Designing a minibinder for the methyltransferase M.SmaI

How does a small protein hold a surface where aromatic rings lie among acidic and basic side chains? Burying nonpolar surface generally helps, but a polar group stripped of water needs a new partner. This is the problem our 85-residue minibinder faces on the type II methyltransferase M.SmaI of Serratia marcescens. All structures and binding outcomes here are computed, not measured.

Target sequence: MKKHSNNLDLFDQTEECLESNLRSCKIIVGDAREAVQGLDSEIFDCVVTSPPYWGLRDYGNGGQIGAEDNINDYIKDLVDLFRDVRRTLKDDGTLWLNIGDSYTSGGRTWRDKDDKNKGRAMSYRPPTPEGLKPKDLIGVPWRLAFALQNDGWYLRTDIIWNKPNCQPESVRDRPTRSHEYIFLLSKGKKYYYDWESIKEPASDPKMDKKNRRTVWNINTEPYPGSHFAVFPRAMARLCVLAGSRPGGKVLDPFFGSGTTGVVCQELDRECVGIELNEEYASLAKERILRRR

Starting binder: SGEEERAFARQLAQAKDSDEAERLFDMIAAAQERAIQRLNNSTDDPGSPKNQQLAAKIKALQALRIQAIRLYKRKREEERERAEQ

Each candidate is made from the best design so far and compared with it.

Problem: Binder A56, in helix 3, has no lasting contact with the target. Would you expect A56E to loosen the binder's hold?

Solution: No, the predicted hold is about the same, and alanine stays. Glutamate finds no steady partner either, which probably explains the indifference.

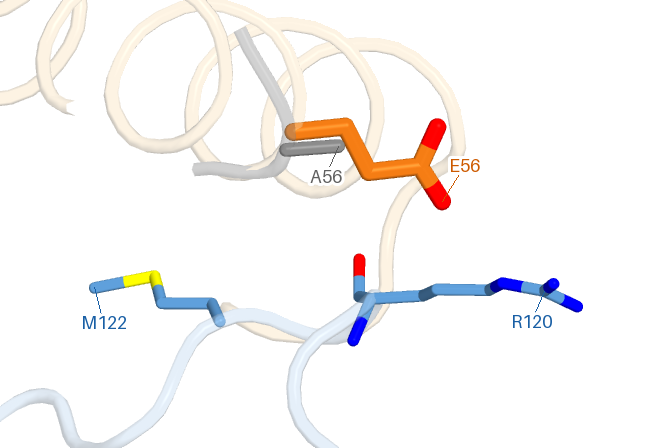
A56E, with the old side chain gray, the new one orange, and target R120 and M122 blue. Dashes in these pictures mark polar contacts in a single prediction; the text follows the consensus of the predictions, so the two can differ.

Problem: Binder Y72, in helix 3, rests against target L283 and E286. What is the impact of Y72D on predicted binding strength?

Solution: Predicted strength falls sharply, so tyrosine stays. The candidate cannot be placed reliably, leaving its contacts unknown. Plausibly, aspartate gives up the ring's packing and repels target E286.

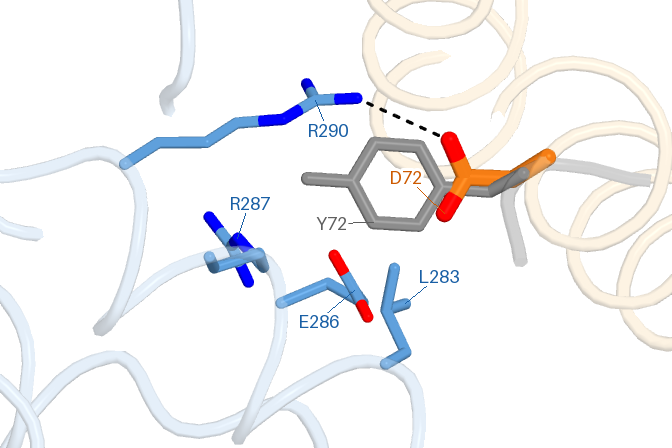
Y72D with target L283, E286, R287 and R290.

Problem: Binder N40, in helix 2, touches target S102 and shares a backbone hydrogen bond with Y103. Does N40L retain, exceed or fall short of the modelled binding of the best design so far?

Solution: It is predicted to exceed it, and we carry N40L forward. Leucine keeps those contacts, reaches target Y53 and L56, and hydrogen bonds through its backbone to R125. The added nonpolar burial likely outweighs a hydrogen bond lost between binder Q37 and target E180.

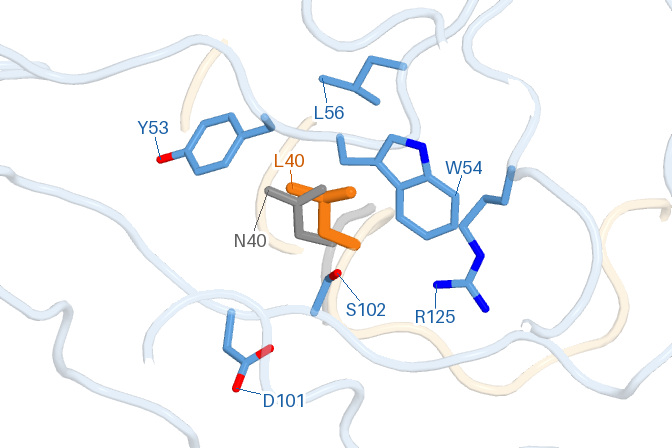
N40L with target Y53, L56, S102 and R125.

Problem: Binder M27, in helix 2, currently has no steady target partner. We need a binder at least as good as the best design so far. Does M27Q clear that bar?

Solution: No, its predicted binding falls short, and methionine stays. Glutamine also lacks a partner, so local contacts do not explain the result. Elsewhere, binder R65 lets go of target Y280, which may contribute.

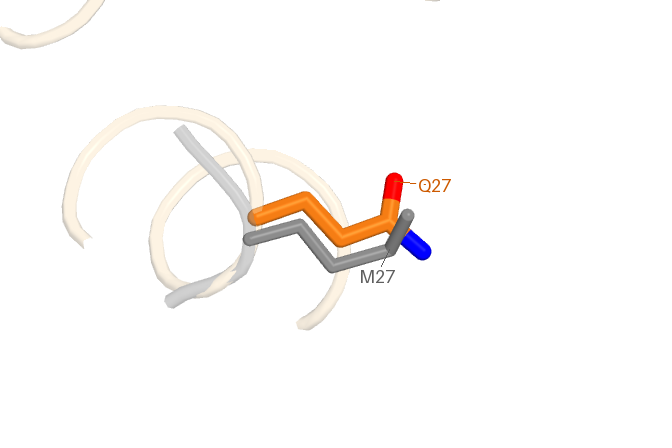
M27Q, with no target residue near enough to draw.

Problem: In binder helix 3, R65 lies against target Y280 and K73 against target S282, each hydrogen bonded to its partner. Would R65K together with K73L hurt how the binder sticks?

Solution: No, the pair is predicted to help, and both are kept. K65 preserves the contacts with Y280, while L73 gives up its hydrogen bond and lies against target S282 and E286. Better packing may be the reason, but neither mutation can be credited alone.

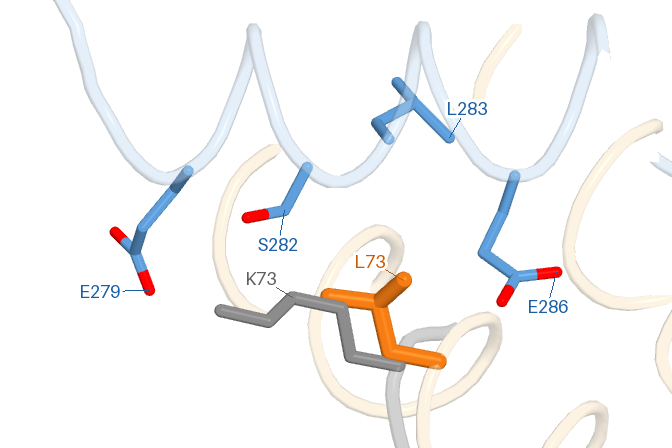
K73L with target E279, S282, L283 and E286.

Problem: Binder G47, in a loop, grazes target M122. In your view, is G47N a gain or a loss?

Solution: Seemingly neither, by prediction, so glycine stays. Asparagine only brushes target R120, probably too lightly to matter.

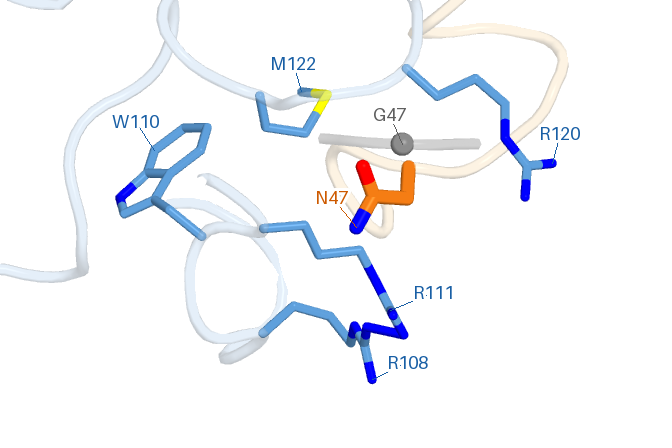
G47N with target W110, R120 and M122.

Problem: Binder A55, in helix 3, just reaches target M122. Would you expect A55L to loosen the hold?

Solution: No, the computed hold is essentially unchanged, and alanine stays. Leucine settles against target Y124, but an added contact evidently need not bring a net benefit.

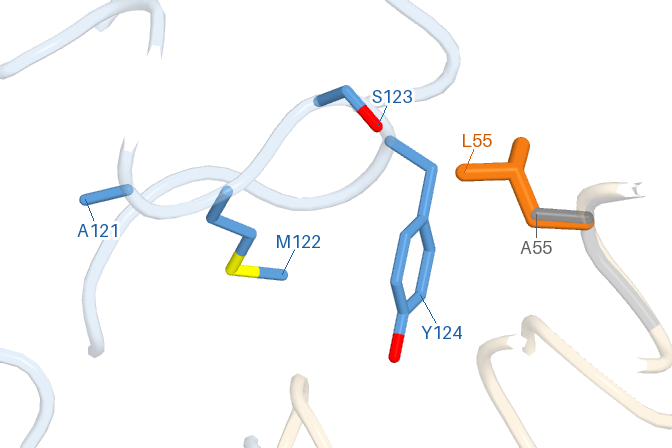
A55L with target M122 and Y124.

Problem: Binder loop residue T43 touches target Y103 and K135, and its backbone hydrogen bonds to that of G106. Identify the impact of T43N on predicted binding strength.

Solution: Predicted strength is about the same, so threonine stays. Asparagine keeps only the K135 contact. New contacts elsewhere, binder R23 with target Y223 and binder P46 with target Y124, may compensate.

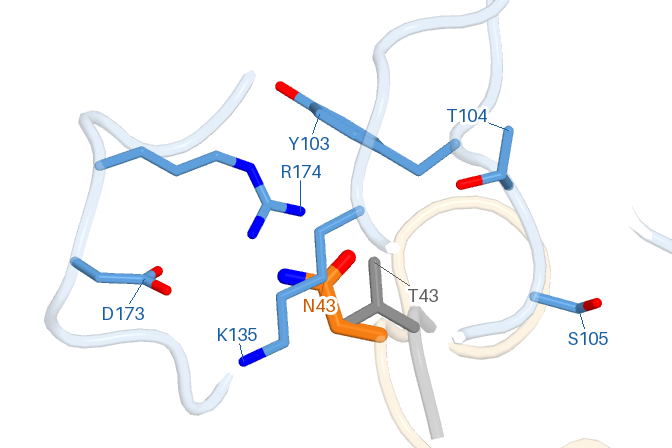
T43N with target Y103, K135 and R174.

Problem: Binder L40 now lies against target Y53 and S102 and keeps its backbone bond to Y103, while binder K59, in helix 3, has no steady partner. Does L40M with K59E retain, exceed or fall short of the current modelled binding?

Solution: It is predicted to retain it, and neither mutation is adopted. Methionine reproduces leucine's contacts, and E59 stays unengaged. This suggests that either nonpolar side chain suits position 40.

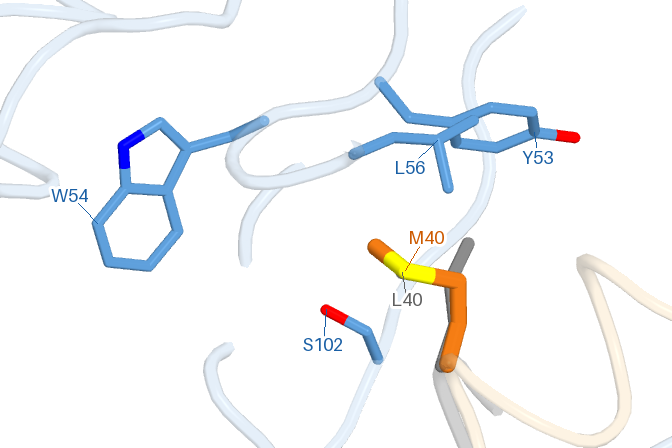
L40M with target Y53, W54, L56 and S102.

Problem: Binder N41, in helix 2, touches target Y103 and hydrogen bonds through its backbone to R174. Binder loop residue D45 has no lasting contact at present. Is a candidate with N41M and D45L at least as good as the best design so far?

Solution: Yes, it matches it in predicted binding, but does not replace it. M41 adds packing against target E169 and R177, and L45 skims target G106 and G107. Such polar surroundings may offer nonpolar side chains little reward.

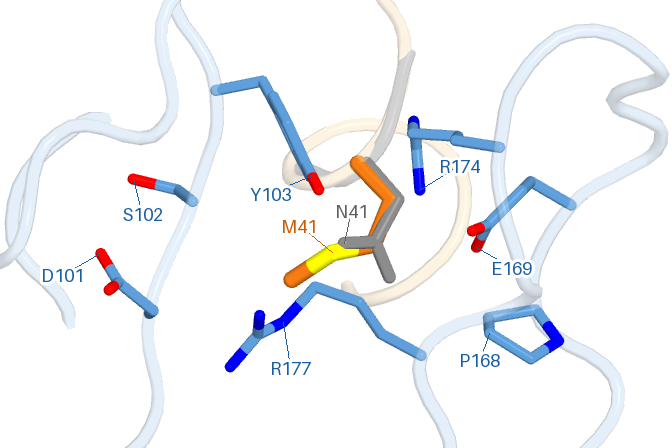
N41M with target Y103, E169, R174 and R177.

Problem: Binder K65 both leans on target Y280 and hydrogen bonds to it. Would K65F hurt how the binder sticks?

Solution: Yes, it is predicted to hurt, and lysine stays. Phenylalanine still touches Y280 but cannot supply the hydrogen bond that lysine and arginine both make, a likely cause. Helix 2 contacts also shift: binder A29 gains target F228, while binder E22, F25 and E33 lose target R287, S257 and V230, respectively.

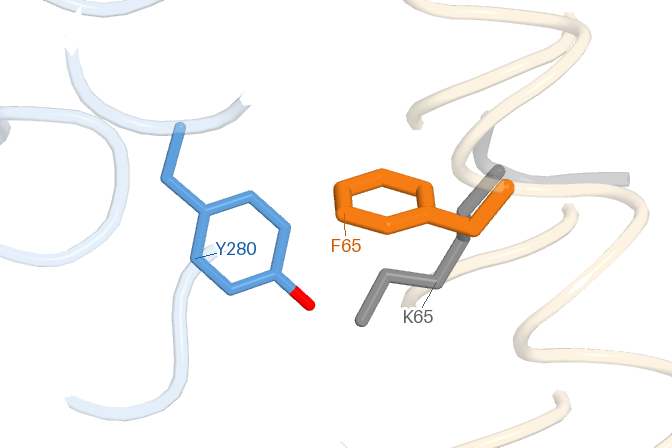
K65F with target Y280.

Problem: Binder R38, in helix 2, rests against target E169. Would you call R38K a gain or a loss?

Solution: The prediction is a wash, and arginine stays. Lysine makes only glancing contact with target Q167, suggesting that arginine's packing contributes little.

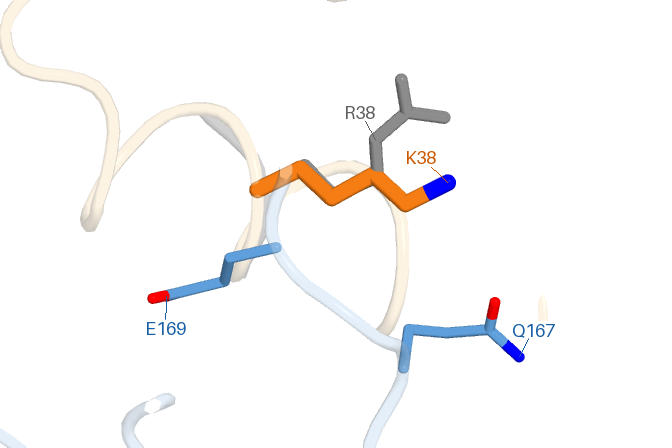
R38K with target Q167 and E169.

Problem: Binder Q62, in helix 3, touches target Y59 and hydrogen bonds to Y280. Would you expect Q62E to loosen the hold?

Solution: No, it tightens the predicted hold, and we carry it forward. Glutamate loses Y59 but keeps the bond to Y280, while binder N51 gains contact with target Y124. A carboxylate may accept the tyrosine's hydrogen bond more strongly than an amide does.

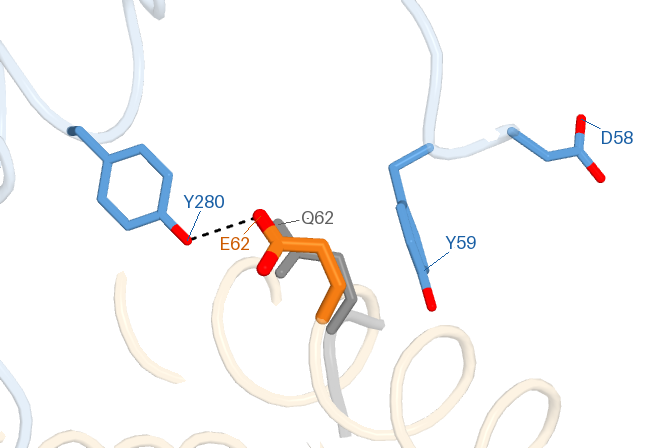
Q62E with target D58, Y59 and Y280.

Problem: Binder T43 still touches target Y103 and K135, with its backbone bonded to G106. Identify the impact of T43D on predicted binding strength.

Solution: Predicted strength is essentially unaffected, so threonine stays. Aspartate keeps the packing and forms salt bridges with target K135 and R174, but loses the backbone bond. That loss and the cost of dehydrating charges may cancel the attraction.

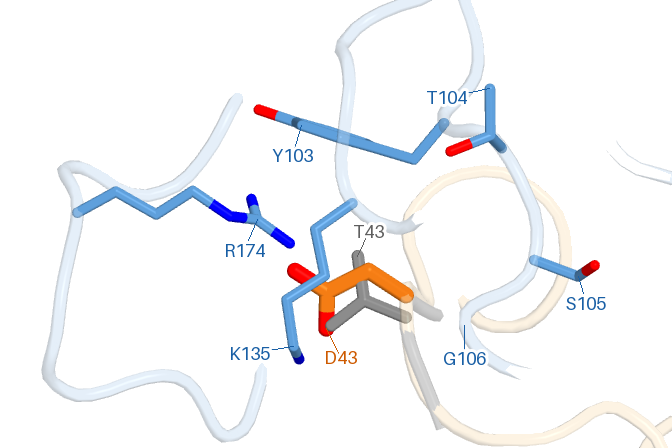
T43D with target Y103, G106, K135 and R174.

Problem: In binder helix 3, I69 nestles among target E279, Y280 and L283, and R80 forms a salt bridge with target E286. Does I69R with R80H retain, exceed or fall short of the current modelled binding?

Solution: It is predicted to fall far short, and both are discarded. No trustworthy bound arrangement emerges. Arginine may force a charge into a snug site, and histidine may forfeit the salt bridge, but we cannot separate their effects.

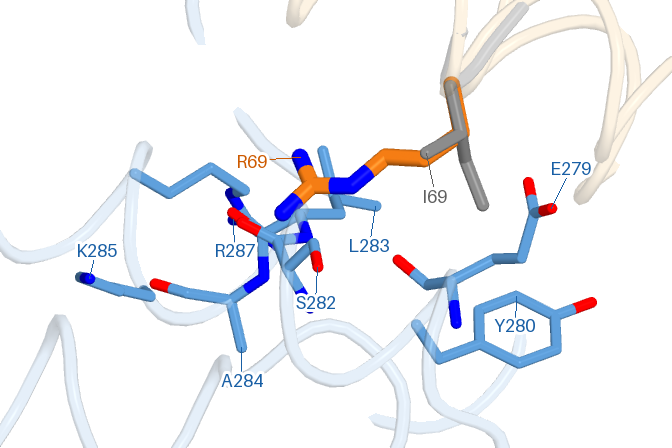
I69R, laid onto the earlier design's pose, with target E279, Y280 and L283.

The best design overall carries N40L, Q62E, R65K and K73L, and its predicted binding is far better than that of the start.

Final sequence: SGEEERAFARQLAQAKDSDEAERLFDMIAAAQERAIQRLLNSTDDPGSPKNQQLAAKIKALEALKIQAIRLYLRKREEERERAEQ

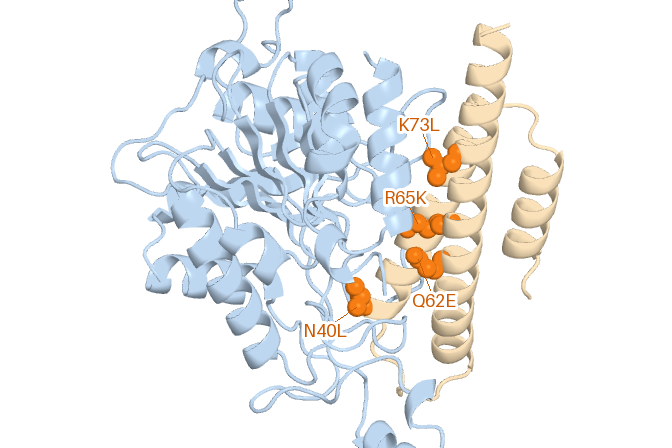
The final complex, with the target pale blue, the binder pale orange, and side chains that differ from the start as orange spheres.

So what does this target want? In binder helix 2, the predictions favor leucine or methionine at position 40, beside target Y53. In helix 3, they favor hydrogen bond partners for target Y280: glutamate at 62, and lysine or arginine at 65. They also favor nonpolar or aromatic packing by binder I69, Y72 and L73 along the target helix around L283, although the evidence at 69 and 73 comes from paired mutations. Modelled salt bridges flank this patch, joining binder D19 and E22 to target arginines, and binder R70, R76 and R80 to target glutamates.

The changes tried at binder positions 38, 43, 47, 55 and 56 make little predicted difference. The predictions argue against glutamine at 27 and phenylalanine at 65, and most strongly against aspartate at 72 or the pairing of arginine at 69 with histidine at 80.